Mutations in a minibinder against a Paenibacillus TfoX/Sxy family protein

The target was a TfoX/Sxy family protein from Paenibacillus sp., possibly a single domain of it.

Target sequence: MSYYDERIGAPLRDAVDRLVGDWDGVSRKRMFGCPCYSAGGKIFAIVMSDGLVLTKLPAAEAVRRGSPLPVAPFRTETKNVPSWSKFAVGPDDVAKLAAWIEEGYRAAVAETETGR

Starting binder, 74 residues: SENGEWEEDEEFKKELRRRYSPKYKRSFRRLGAEGRIDMSLEEFMYRFLFLIALLKIAGADDEAEEEEEEEEEQ

The target's site spanned strand residues, including Met31, Ile43, Ile46 and Trp84, and loops bearing Tyr3, Phe32, Glu77 and Lys79. All structures and binding outcomes were computational predictions, not assay measurements. Each candidate carried mutations in the binder and was compared with the template, the best design up to that point.

Glutamine in place of Lys13, with arginine in place of Tyr46, pushed predicted binding upward. Both new side chains still lay against target Phe32 and added hydrogen bonds to its backbone. Their flexible polar ends may have suited this loop, though neither mutation was tested alone. This candidate became the template.

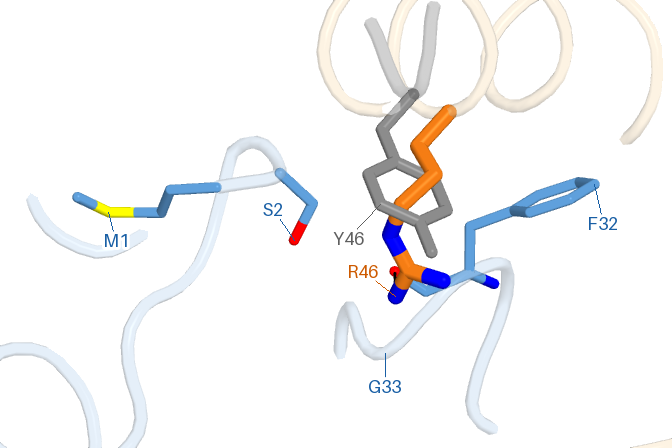
Arginine in place of Tyr46 is shown near target Met1, Phe32 and Gly33, with the old side chain gray, the new one orange and target residues blue. Only one of the repeated predictions is pictured each time, with dashes for its possible hydrogen bonds; only those that persist from model to model count as bonds in the text.

With leucine in place of Ile57 and aspartate in place of Glu63, the target was predicted to find the binder a looser partner. Leu57 added a backbone hydrogen bond with target Ile43, while position 63 had no stable contact either way. Hydrophobic contacts lost elsewhere, including binder Phe50 with target Ile46, may have outweighed the gain. The template was retained.

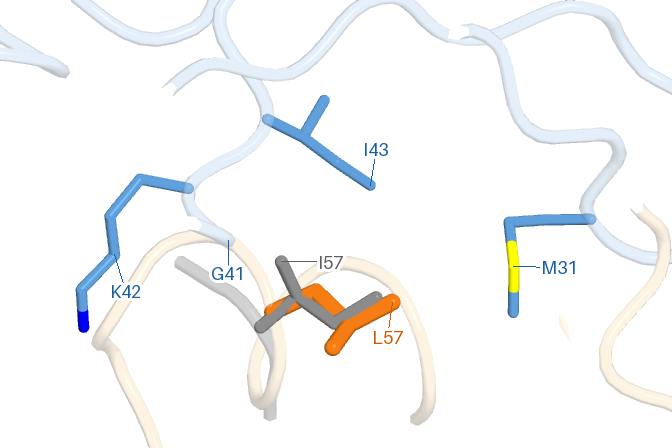
Leucine in place of Ile57 is shown with target Met31 and Ile43.

Introducing lysine in place of Ser21, alanine in place of Leu54, leucine in place of Ile57 and leucine in place of Glu67 gave tighter modelled binding. Ala54 gave up most of the leucine's contacts, keeping target Trp84. Leu57 again bonded to the target Ile43 backbone, Leu67 settled against target Lys79, and Lys21 stayed off the interface. Less bulk at 54 may have let the helix seat better, but credit could not be apportioned. All four mutations entered the template.

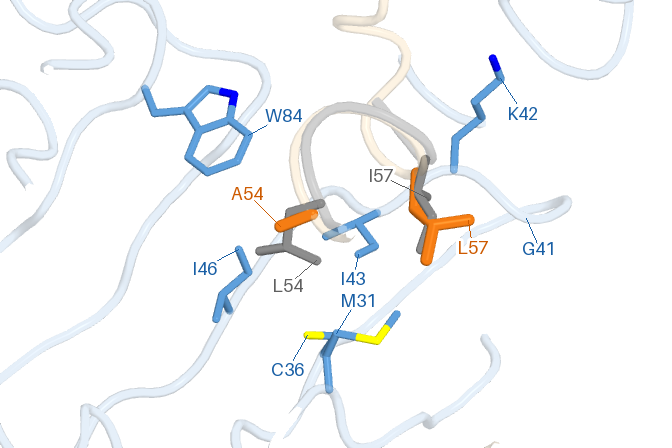
Alanine in place of Leu54 and leucine in place of Ile57 are shown with target Met31, Ile43, Ile46 and Trp84.

Given histidine in place of Arg47 and isoleucine in place of Ala58, the binder was expected to bind far worse. The shorter, mostly neutral histidine lost arginine's salt bridge to target Glu77 and hydrogen bond to the target Met1 backbone. Ile58 additionally reached target Ile43, but its bulk may have crowded the space by target Thr55 and Trp84. Both were discarded.

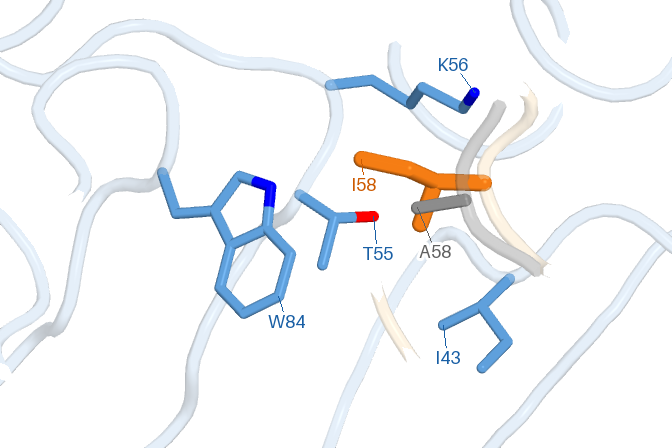
Isoleucine in place of Ala58 is shown with target Ile43, Thr55, Lys56 and Trp84.

Asparagine in place of Leu31, with tryptophan in place of Leu67, drove predicted binding sharply downward. Leu31 had rested on target Glu77, whereas asparagine only grazed target Thr78. Trp67 still met target Lys79, but binder Glu7 and Arg46 each lost a bond to the target backbone. Loss of hydrophobic support at 31 was one possible cause. The template stood.

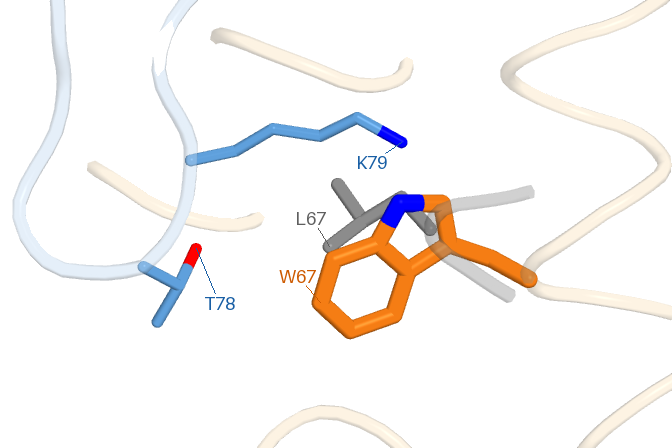
Tryptophan in place of Leu67 is shown with target Thr78 and Lys79.

With lysine in place of Glu7, histidine in place of Phe48, glutamine in place of Ala53 and tyrosine in place of Ala54, the binder became a far looser predicted partner. No reliable complex emerged, so new contacts could not be read. The two alanines had faced target Met31 and Trp84, respectively, and larger residues may not have fitted. Phe48 had also supplied a contact with target Thr78. None was kept.

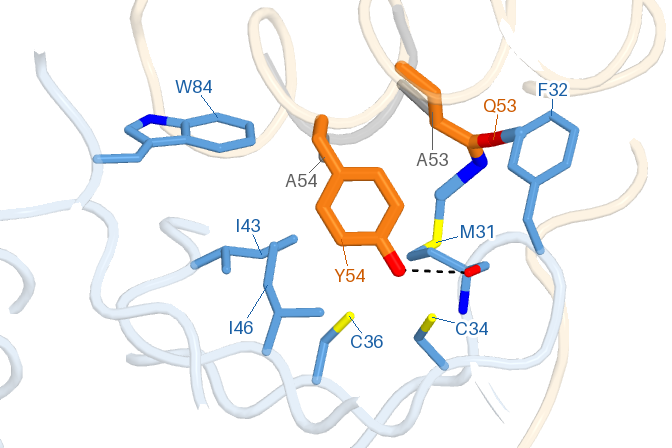
Tyrosine in place of Ala54 and glutamine in place of Ala53 are shown with target Met31, Ile46 and Trp84.

When methionine in place of Arg17 and aspartate in place of Glu63 were introduced, the prediction showed tighter binding. Arginine had only brushed target Phe32, while methionine, a natural partner for aromatic rings, packed against it. Asp63 exchanged a hydrogen bond to target Ser83 for a salt bridge with target Lys79. This aspartate had made no stable contact on an earlier template, suggesting that its role depended on context. Both were carried forward.

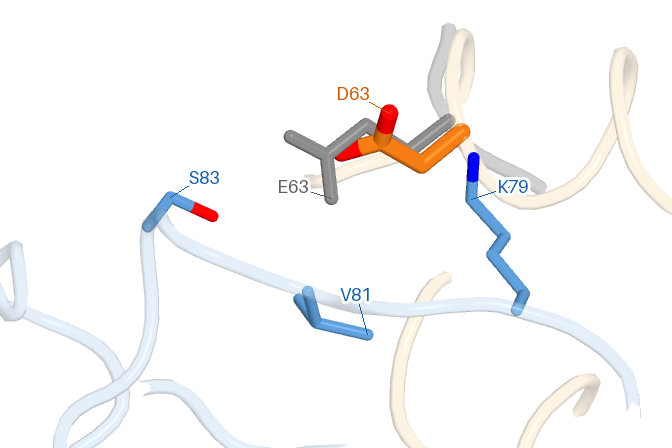
Aspartate in place of Glu63 is shown with target Lys79, Val81 and Ser83.

Given aspartate in place of Glu5 and isoleucine in place of Leu49, the binder was predicted to bind worse. Position 5 stayed marginal to target Arg28. Ile49 still touched target Phe32, but binder Leu16 lost that contact, and binder Gln13 and Arg46 lost their bonds to its backbone. Isoleucine's branching near the main chain may have disturbed this cluster. The candidate was dropped.

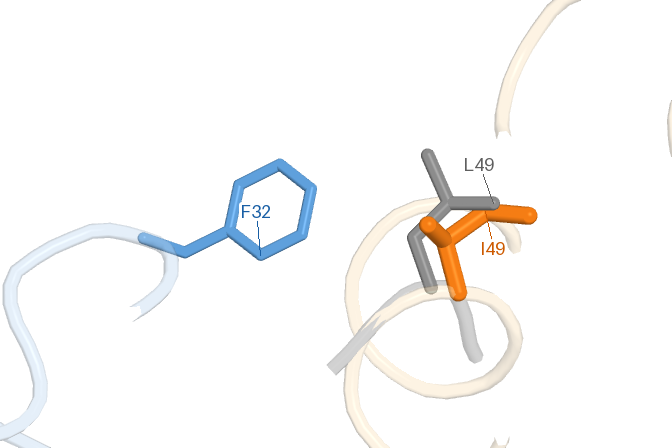
Isoleucine in place of Leu49 is shown with target Phe32.

Serine in place of Ala60, with valine in place of Glu71, left predicted binding about where it was. The serine hydroxyl formed a new hydrogen bond with target Trp84, and position 71 remained away from the target. A peripheral bond may gain little over bonding to water. The template was unchanged.

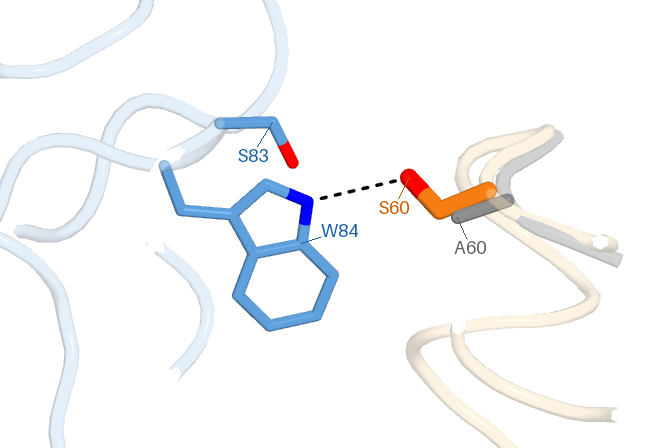
Serine in place of Ala60 is shown with target Ser83 and Trp84.

With lysine in place of Glu43 and asparagine in place of Glu70, the binder was an essentially unchanged partner in the model. Lys43 stayed against target Met1, but both it and binder Arg47 lacked the former hydrogen bonds to that residue's backbone. Asn70 lost a faint contact with target Thr78. These edge contacts apparently mattered little, and neither mutation was adopted.

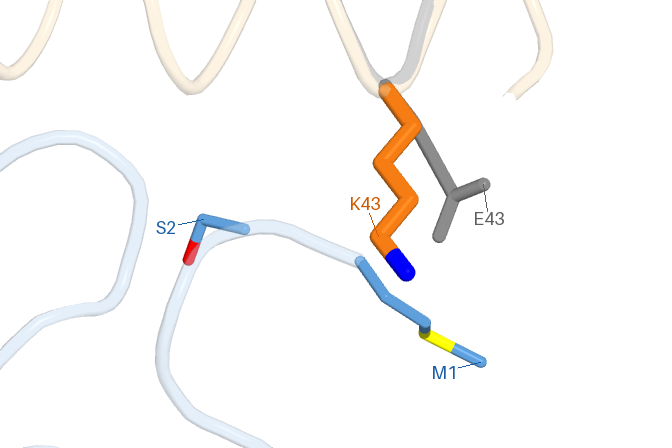
Lysine in place of Glu43 is shown with target Met1 and Ser2.

Introducing arginine in place of Glu5, leucine in place of Glu43, tyrosine in place of Phe50 and tyrosine in place of Ala58 produced far looser computed binding. The binder could not be placed with confidence. Phe50 had occupied a pocket of target Tyr3, Met31, Phe32, Cys34, Ile46 and Met48, where a hydroxyl might be costly to bury. Tyr58, like isoleucine earlier, may also have been too large. All four were rejected.

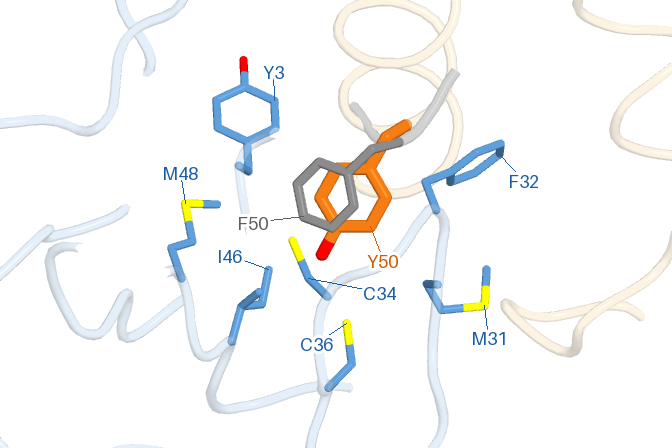
Tyrosine in place of Phe50 is shown with target Tyr3, Met31, Phe32, Cys34, Ile46 and Met48.

Given aspartate in place of Glu8, arginine in place of Glu43, glutamine in place of Leu55 and lysine in place of Leu57, the binder was expected to bind much as before. Asp8 still met target Arg30, and Arg43 only skimmed the target's N terminus. Gln55 kept target Trp84 but lost Lys79 and Val81. Lys57 preserved leucine's contacts with target Met31 and Ile43, plausibly through its long aliphatic stem. The template was retained.

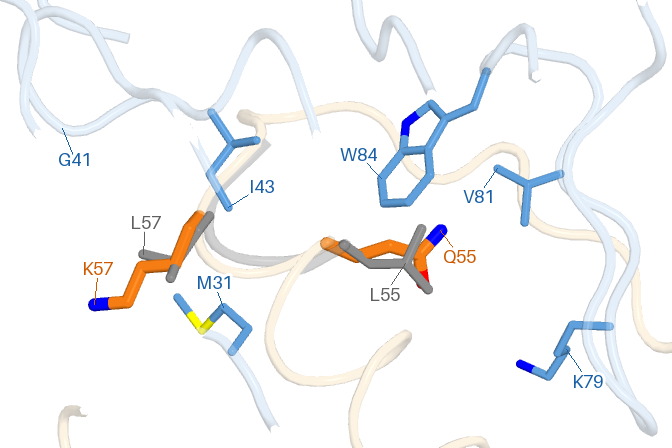
Lysine in place of Leu57 and glutamine in place of Leu55 are shown with target Met31, Ile43, Lys79 and Trp84.

Alanine in place of Ser1, leucine in place of Glu2, methionine in place of Leu49 and serine in place of Leu57 together pushed predicted binding downward. Positions 1 and 2 were peripheral throughout. Ser57 kept the same target neighbours and backbone bond, though with less nonpolar surface to offer. Met49 still touched target Phe32, but binder Arg46 and Phe50 no longer packed there, suggesting another disturbance of that cluster. None was carried forward.

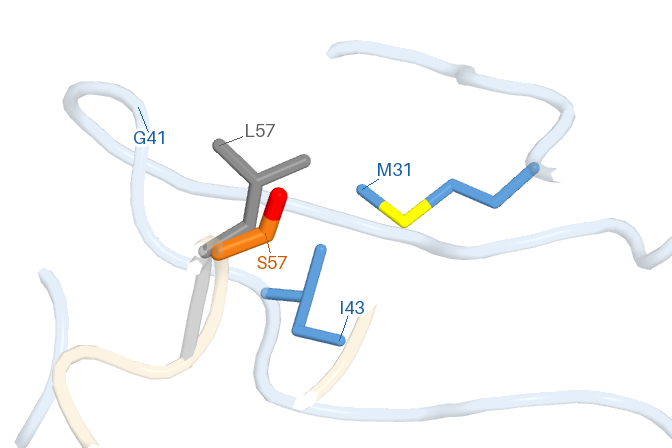
Serine in place of Leu57 is shown with target Met31, Gly41 and Ile43.

With methionine in place of Leu31, leucine in place of Phe44, tyrosine in place of Phe50 and isoleucine in place of Leu51, the target was predicted to find a far looser partner. No dependable binding mode resulted. The recurrence of Tyr50 strengthened suspicion of its hydroxyl, but the other mutations altered residues lining the target's Thr76 to Thr78 loop and could also have contributed. The template stood.

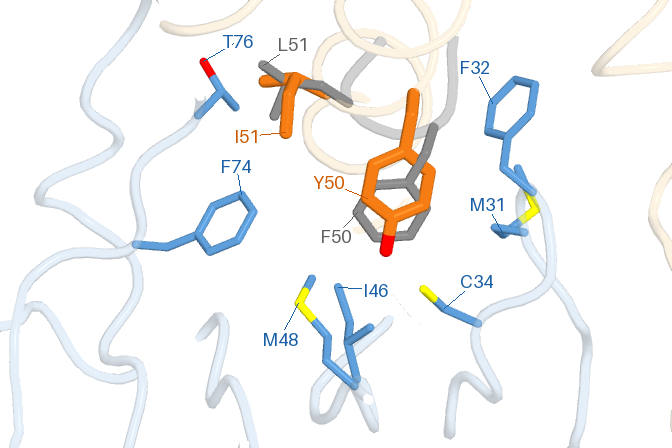
Tyrosine in place of Phe50 and isoleucine in place of Leu51 are shown with target Met31, Phe32, Ile46 and Thr76.

When isoleucine in place of Lys56 and serine in place of Ala60 were introduced, modelled binding loosened. Position 56 made no lasting contact, and Ser60 this time only approached target Ser83 and Trp84. Binder Met17 left target Phe32, while binder Glu5 gained a salt bridge with target Arg28. The local contacts did not explain the decline. Both mutations were discarded.

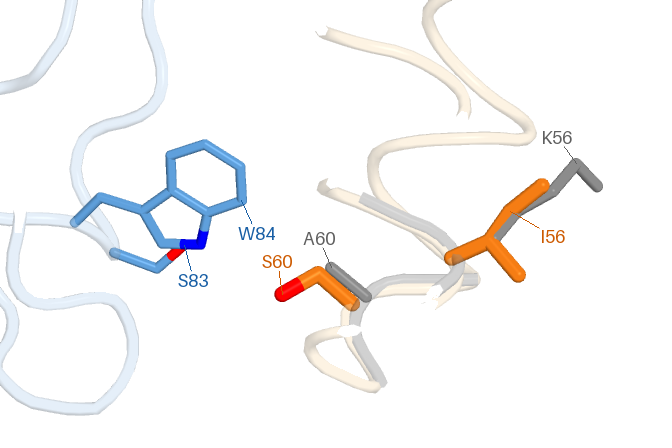
Serine in place of Ala60 and isoleucine in place of Lys56 are shown with target Ser83 and Trp84.

Given glutamate in place of Arg46 and methionine in place of Phe50, the binder was predicted to bind worse. Glu46 bonded to target Ser2 and abandoned target Phe32, whose backbone carbonyl would need a donor. Met50 reached target Phe74 but lost Met31, Ile46 and Met48, apparently filling the pocket less well than the ring. Neither was kept.

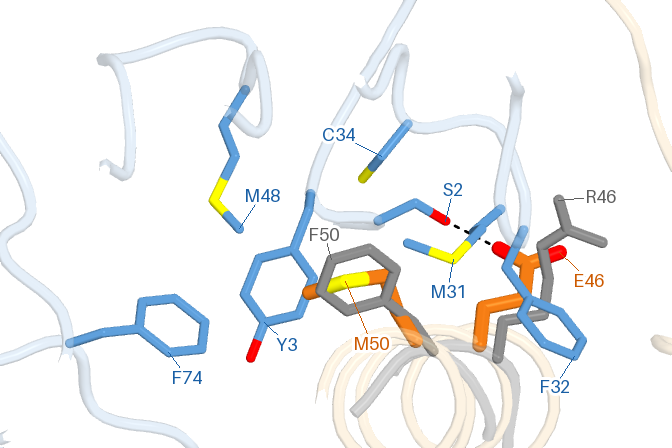
Methionine in place of Phe50 and glutamate in place of Arg46 are shown with target Ser2, Met31, Phe32 and Met48.

The best design overall was the template established by Met17 and Asp63, which also carried Gln13, Lys21, Arg46, Ala54, Leu57 and Leu67. Its predicted binding was far better than that of the starting binder, and its interface was modelled with confidence.

Final binder: SENGEWEEDEEFQKELMRRYKPKYKRSFRRLGAEGRIDMSLEEFMRRFLFLIAALKLAGADDDAEELEEEEEEQ

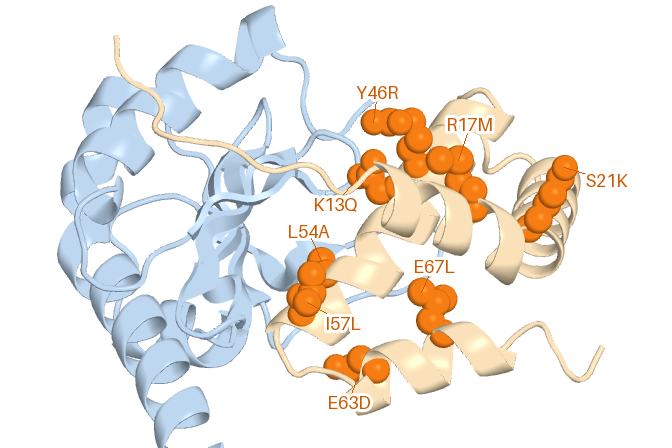
The final complex is shown with the target pale blue, the binder pale orange and side chains differing from the start as orange spheres.

The predictions favored phenylalanine at binder position 50 in the hydrophobic pocket, with nonpolar Leu16, Met17 and Leu49 around target Phe32 and hydrogen-bond donors at 13 and 46 for its backbone. They favored small residues at 53, 54 and 58, and a long aliphatic portion at 57. The target's Glu77 was matched by binder Arg47 and Leu31, and its Lys79 by binder Asp63, Glu66 and Leu67. Binder Trp6, never varied, lay across the target's Arg28 to Arg30 strand, which paired with the backbone of binder Glu7.

Positions 43, 55, 70 and 71 appeared tolerant. Because mutations came in groups, the cautions remained inferences: the predictions disfavored candidates that replaced Phe50, Leu49, Arg46, Arg47 or Leu31, or that added bulk at 53, 54, 58 or 67.